# Editing a nanobody against a family I36 peptidase inhibitor

The site on this target, a family I36 peptidase inhibitor from Streptosporangiaceae, poses a mixed chemical problem. Its strands place small nonpolar side chains beside long, positively charged lysines and arginines, so a binder must cover hydrocarbon surface while leaving those charges access to water or a polar partner.

Target sequence: MLAKITTALAVAASLALTPVAAHATATTATAKPNLRACYDGKCKLTLTKSVSFRVSSRFGITRLAIAFNSSTVKVRGTGAYVSSQAVLGRGSTGSVNGIGVRILSLSGSKAVLRLSPVR

Starting nanobody (VHH) sequence: QLQLQESGPGLVKPSETLSLTCTVSGGSISSDDYSWGWIRQPPGKGLEWIGHIYYDGDHLYNPSLENRVTISVDTSKNQFSLKLSSVTAADTAVYYCARFTLDFFLEPVMDVRGQGTLVTVSS

Predicted starting complex, target first:
């Protein structure tokens, strides 16, 4: 049985952004996503569950976490004392700490995302 | 099937360091999908999250414990560990190692837990 054990950190600012659409390539995959390829903030991800992975500290964070449901993708960037978040709806884009995120497709069981540095 | 097994001394003297190791079998600790960590349950009390670590070394600790906690990973042994320094009787508890995933709210959720080991802090 899963047990939910939650310890809230000191409250960090959370930003909900209204995103702008960007170009996409869809990939159908059943295999584990290649999260190491996302280190520089530039990759295409096909997700079937929540993930958390390291990103370059040049973005001012060190880790990106992504969760989704049938309508929404939530992306959180964290570092030592920094937490930033974007909440994206179907067909939209946004960014966390200069990492742009575009939803290519979204269902309750799968999210296809394109990450790219905003600069 | 993934299994987690705690090991370490069951008795620790006050002011010393509590040290536990968790051995992961039936799966790899080197995973981007999961984090690895520790929880404890003092006698008669609820579960308390201690912290977790990703295999690449990024970690997050309970703020109330963070000055005393070190969680480490050894990917070559498929193990992770807890050190809790300067223990007192208040640190007596059953300690569990666990694997965590993230829910939609990006909160850690324990999905696999070890059987637990009692650590008593006593003279």
């Amino acid at each position: 049985m899963l047990a939910k054990i939650t310890t809230a950190l000191a409250v960090a600012a959370s930003l909900a952004l209204t995103p702008v659409a960007a170009h996409a390539t869809a990939t159908t995959a059943t295999a584990k996503p290649n999260l190491r390829a996302c280190y520089d903030g530039k990759c295409k991800l096909t997700l079937t569950k929540s993930v958390s992975f390291r990103v370059s500290s040049r973005f001012g964070i060190t880790r990106l976490a992504i969760a989704f449901n049938s309508s929404t993708v939530k992306v959180r960037g964290t570092g030592a004392y920094v937490s930033s978040q974007a909440v994206l709806g179907r067909g939209s884009t946004g960014s966390v700490n200069g990492i742009g995120v575009r939803i290519l497709s979204l269902s309750g069981s799968k999210a296809v995302l394109r990450l790219s540095p905003v600069r | 099937q993934l299994q987690l097994q705690e090991s370490g001394p069951g008795l620790v003297k006050p002011s010393e360091t509590l040290s536990l190791t968790c051995t992961v079998s039936g799966g790899s600790i080197s995973s981007d999908d999961y984090s690895w960590g520790w929880i404890r349950q003092p006698p008669g009390k609820g579960l308390e999250w201690i912290g977790h670590i990703y295999y690449d070394g990024d970690h997050l600790y309970n703020p109330s414990l963070e000055n005393r906690v070190t969680i480490s990973v050894d990917t070559s042994k498929n193990q992770f560990s807890l050190k809790l320094s300067s223990v007192t009787a208040a640190d007596t508890a059953v300690y569990y190692c666990a694997r965590f995933t993230l829910d939609f709210f990006l909160e850690p959720v324990m999905d696999v837990r070890g059987q637990g080991t009692l650590v008593t802090v006593s003279s």

All structures and binding effects here are model predictions, not experimental findings. Residues are numbered sequentially along each chain, without an antibody scheme. Each round applies script-chosen edits to the running best.

## Round 1: D103G and E107I

The CDR3 edits D103G and E107I together rank lower than the start. Binder Asp103 and Glu107 only graze target Ala67 and Arg76, respectively, and the variant has no reliable pose. Removing two negative charges near a basic surface may be the cost.

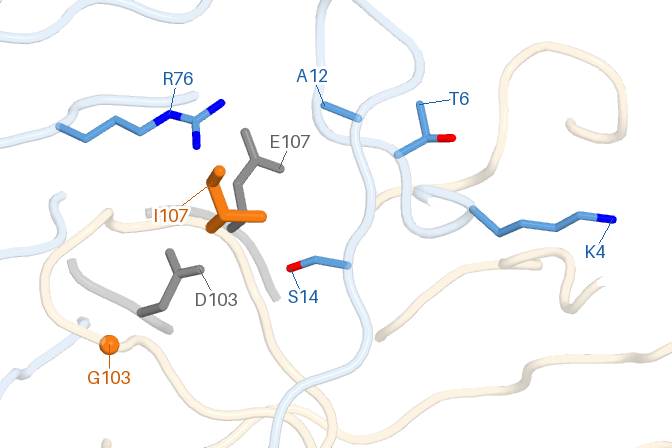
E107I and D103G with target Lys4, Thr6, Ala12, Ser14 and Arg76; old side chains are gray, new ones orange and target residues blue. Only one of the repeated predictions is pictured each time, with dashes for its possible hydrogen bonds; some don't hold up in repeat predictions, and the text doesn't count them.

## Round 2: Y54W and E107S

Pairing Y54W in CDR2 with E107S is disfavored by the calculation. Binder Tyr54 hydrogen-bonds to target Ser52 and lies against Arg63. Tryptophan is bulkier and lacks the hydroxyl, but the variant's placement is uncertain, and the lost glutamate could also matter.

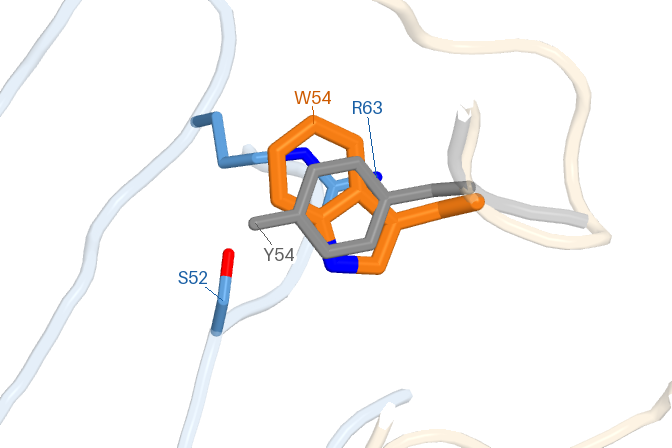
Y54W with target Ser52 and Arg63.

## Round 3: D32Y and L106I

D32Y in CDR1 plus L106I in CDR3 is expected to hurt. Binder Asp32 rests on the target's helical Leu35, while binder Leu106 covers target Ala65, Ile66, Ala67, Lys74 and Arg76. A bulky ring or a branch nearer the backbone might fit poorly, though no dependable pose emerges to show it.

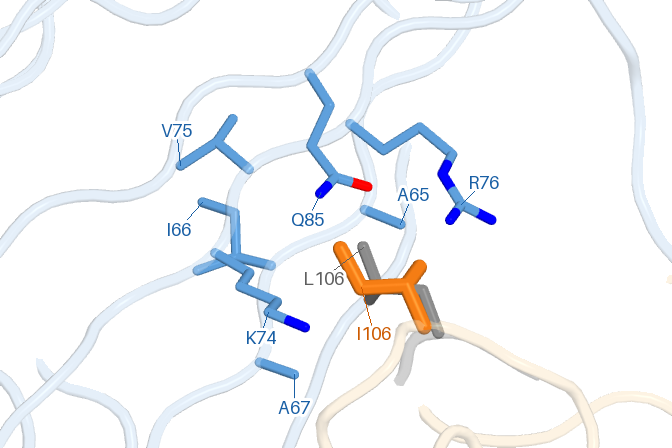
L106I with target Ala65 to Ala67, Lys74 to Arg76, and Gln85.

## Round 4: Y54F

Y54F alone is inferior by the score, so the start remains the running best. Phenylalanine keeps the ring and drops only the hydroxyl, suggesting that this group is useful, perhaps through the hydrogen bond to target Ser52. The new contacts are unresolved.

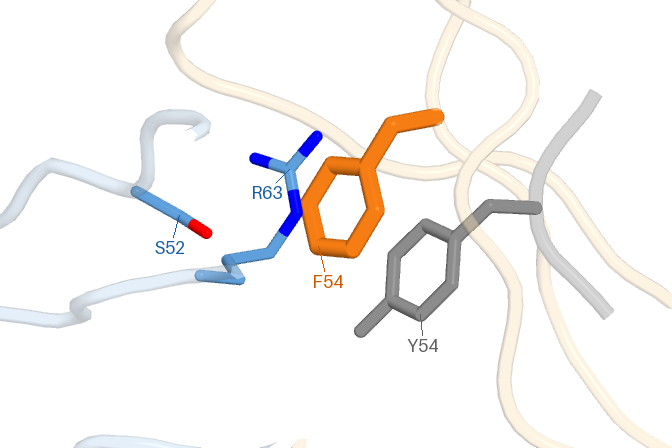
Y54F beside target Ser52 and Arg63.

## Round 5: S30I and L106F

With S30I and L106F, the design ranks higher and becomes the running best. Binder Phe106 keeps leucine's neighbors and adds target Val75, while binder Ile30 in CDR1 brushes target Lys32, where serine had no stable partner. The pose moves, and the backbones of binder residues 105 and 106 lose their hydrogen bonds to target Arg76. Broader packing by the ring plausibly compensates, although neither edit is tested alone.

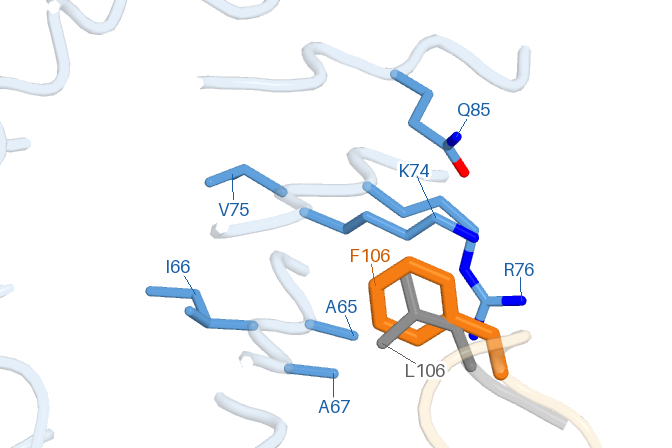
L106F with target Ala65 to Ala67, Lys74 to Arg76, and Gln85.

## Round 6: F104L

The calculation strongly disfavors F104L in CDR3. Binder Phe104 lies across target Ala67, Phe68, Asn69, Thr72 and Lys74, with a backbone hydrogen bond to that lysine. The leucine variant cannot be placed reliably, hinting that hydrophobicity alone is insufficient here.

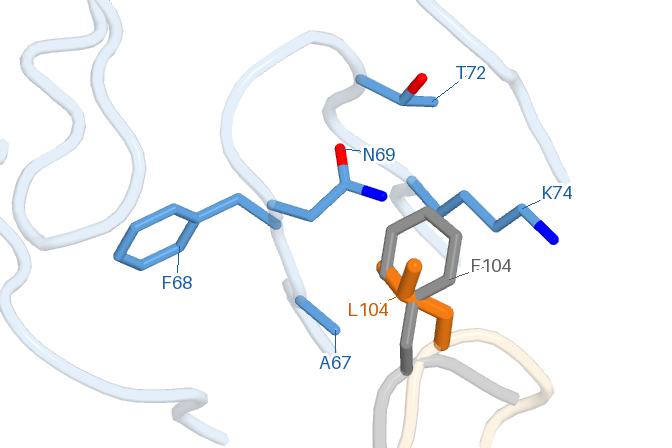
F104L with target Ala67, Phe68, Asn69, Thr72 and Lys74.

## Round 7: F104I

F104I ranks far lower than the running best. Isoleucine, like leucine, yields no trustworthy pose. The likely inference is that a flat aromatic face covers these target strands in a way that smaller, branched side chains cannot.

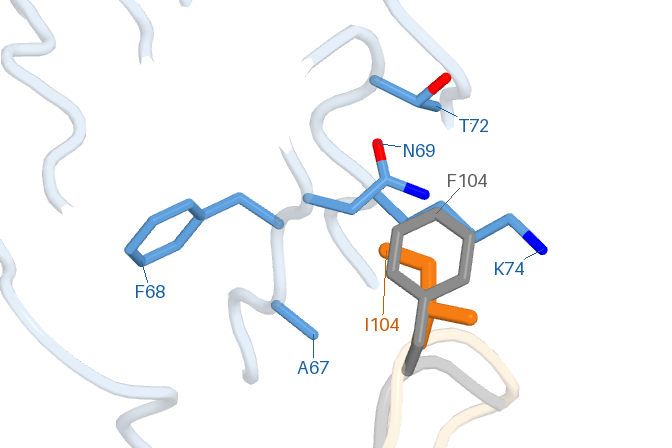
F104I with target Ala67, Phe68, Asn69, Thr72 and Lys74.

## Round 8: Y54W

Y54W, now on its own, is inferior by the score. In the running best, binder Tyr54 contacts target Ser52 and Arg63 without its earlier hydrogen bond. Tryptophan retains only Arg63 in an altered pose, so the larger ring may not fit against both.

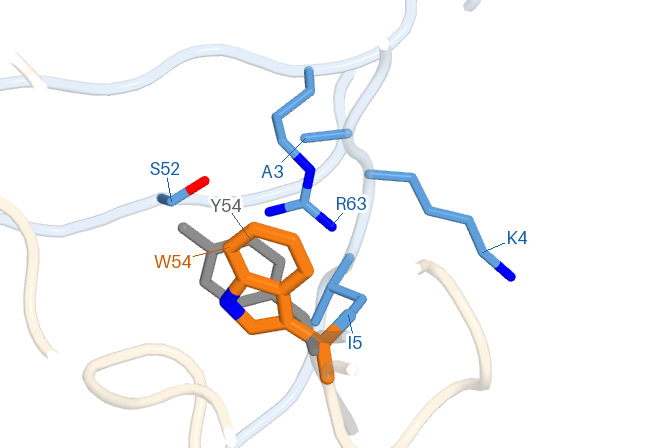
Y54W with target Ala3, Lys4, Ile5, Ser52 and Arg63.

## Round 9: D103M

D103M is expected to hurt badly. Binder Asp103 makes only glancing contact with target Ala67, and the methionine variant has no settled pose, so contacts do not explain the drop. Aspartate may support the loop's shape or complement the site's charge.

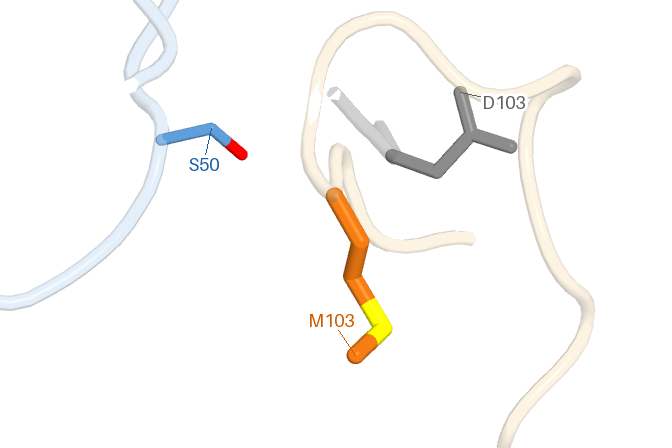
D103M near target Ser50, with the variant overlaid on the earlier design's pose.

## Round 10: H59P

H59P in CDR2 is favored by the calculation and carried forward. Neither histidine nor proline makes lasting contact with the target, although the pose changes. Proline restricts the backbone and might position nearby binder Asp56 and Asp58, but the contacts offer no direct explanation.

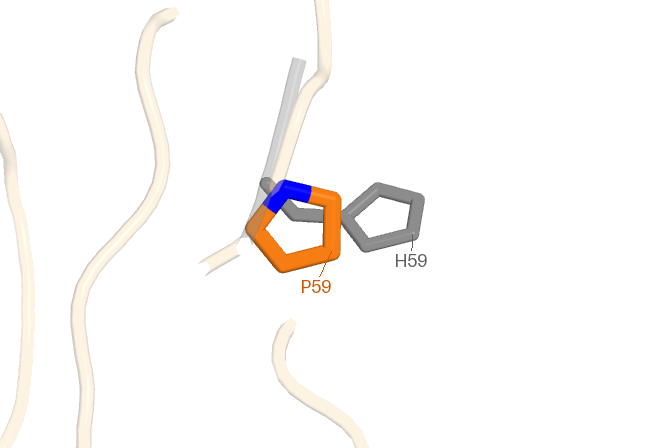
H59P, with no target residue close enough to draw.

## Round 11: D56G

By the score, D56G is far inferior. Binder Asp56 forms salt bridges with target Arg54 and Arg63, and also packs and makes a backbone hydrogen bond with Arg54. Glycine merely skims Arg54.

The binder repositions, and CDR1 loses hydrogen bonds to target Ser52 and Lys49. New contacts with target Val51, Lys74 and Val75 apparently cannot replace this polar network.

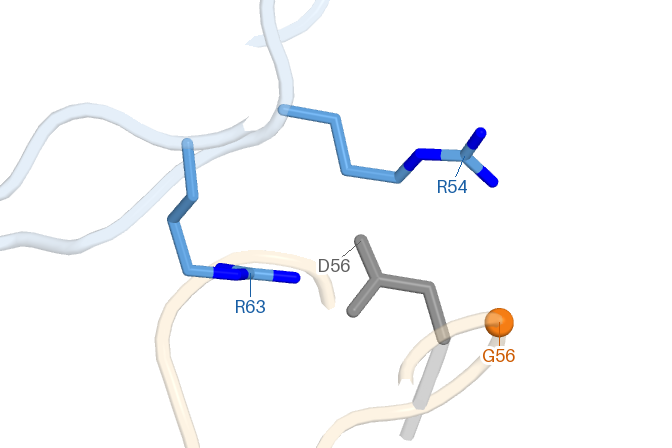
D56G with target Arg54 and Arg63.

## Round 12: F105N

F105N in CDR3 is expected to help and joins the running best. Binder Phe105 hardly reaches target Lys74, whereas asparagine hydrogen-bonds to it. As the pose adjusts, binder Phe106 regains a lapsed contact with target Val75. A small amide seems to suit the lysine better than an underused ring.

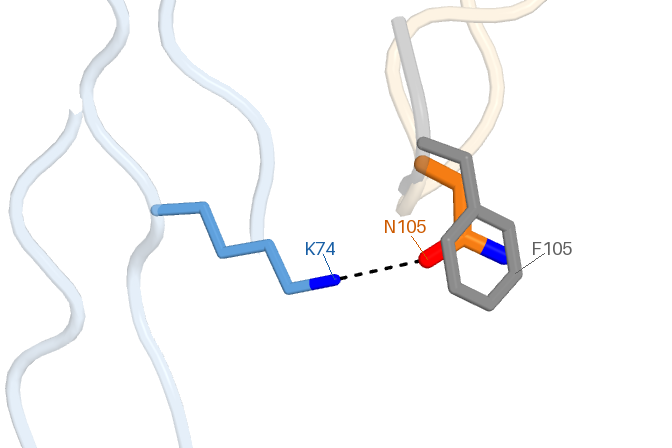
F105N with target Lys74, the old binder overlaid on the new pose.

## Round 13: D33V

D33V in CDR1 is superior by the score and is kept. At this stage binder Asp33 forms a salt bridge with target Lys32 and leans on Lys49. Valine gives up the bridge and keeps the packing. It may better match the hydrocarbon stem of Lys49, and exposed salt bridges often contribute little because water competes for both charges.

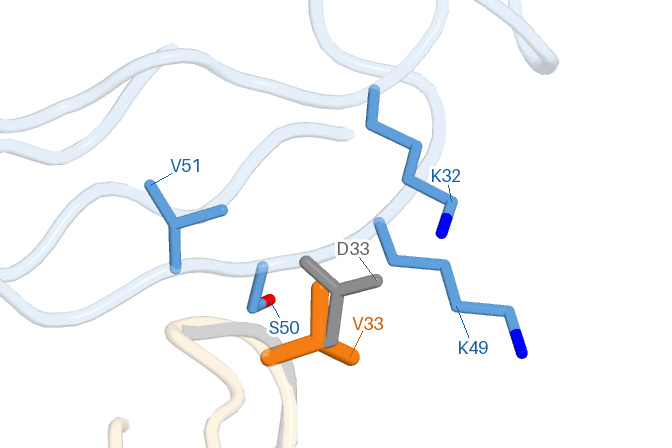
D33V with target Lys32, Lys49, Ser50 and Val51.

## Round 14: Y54N and F106D

Together, Y54N and F106D rank far lower. The binder loses one ring against target Ser52 and Arg63 and another over the patch around target Ala65, and no credible pose remains. Burying aspartate there is probably costly despite the nearby positive charges, but the two effects cannot be separated.

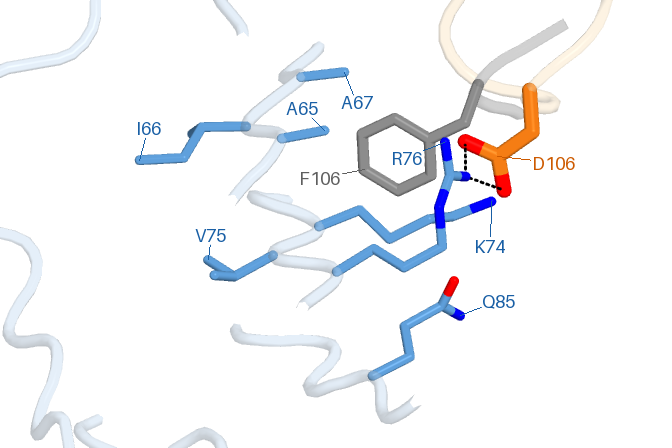
F106D with target Ala65 to Ala67, Lys74 to Arg76, and Gln85.

## Round 15: D103T and F106V

The combination of D103T and F106V is heavily disfavored by the calculation. Binder Thr103 still grazes target Ala67 but no longer Ser50. Binder Val106 gains a backbone hydrogen bond to target Arg76 but misses Val75.

In the shifted pose, some new packing appears, while backbone hydrogen bonds from binder Asp56 to target Arg54 and binder Leu102 to target Ser50 disappear. Lost charge, lost bulk or both could be responsible.

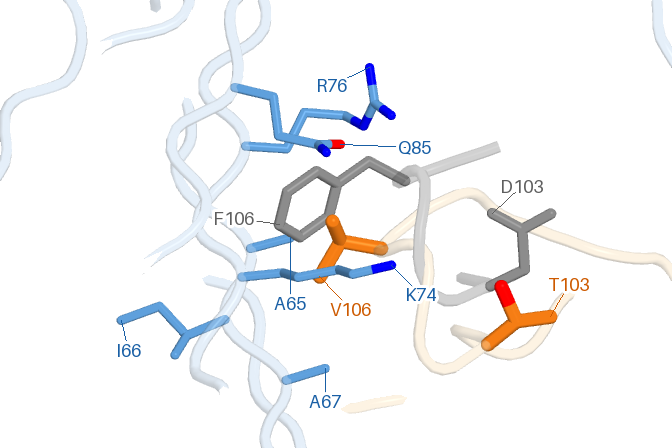
F106V and D103T with target Ala65 to Ala67, Lys74, Arg76 and Gln85, the old binder overlaid on the new pose.

## Round 16: Y54G and G57Y

Y54G with G57Y, both in CDR2, is expected to hurt. Binder Gly54 loses tyrosine's contacts, while Tyr57 settles against target Arg63, which the former glycine only brushed. The pose moves, and binder Asp58 loses its packing and salt bridge with that arginine. The relocated ring may displace a useful charged partner.

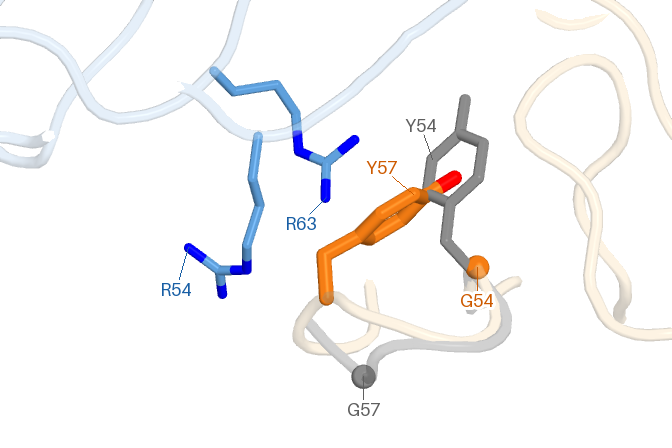
G57Y and Y54G with target Arg54 and Arg63, the old binder overlaid on the new pose.

## Round 17: F104R

F104R ranks lower and is dropped. In a changed pose, binder Arg104 makes a backbone hydrogen bond to target Lys74, but phenylalanine's broad packing shrinks to target Asn69 alone. A flexible, positive side chain seems poorly matched to this lysine-bordered patch.

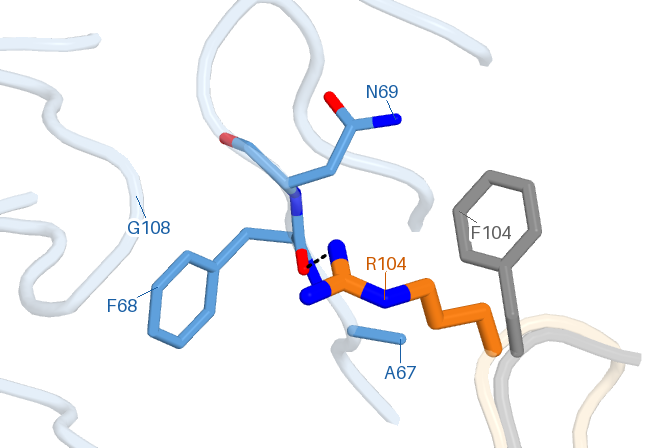
F104R with target Ala67, Phe68, Asn69 and Gly108, the old binder overlaid on the new pose.

## The design with S30I, D33V, H59P, F105N and L106F

The overall best comes from round 13. It ranks far higher than the start, and its interface is predicted with confidence.

Final sequence: QLQLQESGPGLVKPSETLSLTCTVSGGSIISDVYSWGWIRQPPGKGLEWIGHIYYDGDPLYNPSLENRVTISVDTSKNQFSLKLSSVTAADTAVYYCARFTLDFNFEPVMDVRGQGTLVTVSS

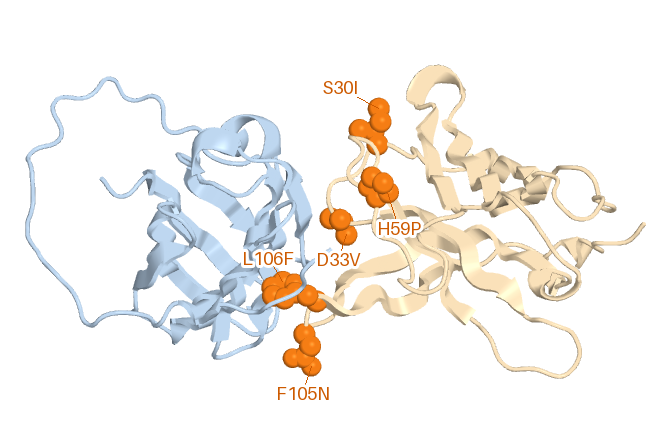
The final complex, with the target pale blue, the binder pale orange and side chains that differ from the start as orange spheres.

## What this target wants from a binder

The predictions favor two CDR3 aromatic rings, Phe104 and Phe106, spread over the target strands, with Asn105 between them hydrogen-bonding to target Lys74. The evidence is firmer for Phe104, since position 106 changes only in paired edits.

In CDR2, they favor acidic Asp56 and Asp58 facing the target's Arg54 and Arg63, with binder Tyr54 alongside. In CDR1, nonpolar Val33 and hydrogen-bonding Tyr34 meet target Lys49. Backbone hydrogen bonds from binder Asp32 and Leu102 reach target Ser52 and Ser50, respectively. Binder Pro59 and Asp103 are also preferred despite little or no contact, so a sparsely connected position is not necessarily free to change.

The calculations argue against aliphatic or positive replacements for binder Phe104, swapping out Tyr54 even for another aromatic, and removing the carboxylate of Asp56 or Asp103. More tentatively, they disfavor a small or acidic side chain at binder position 106.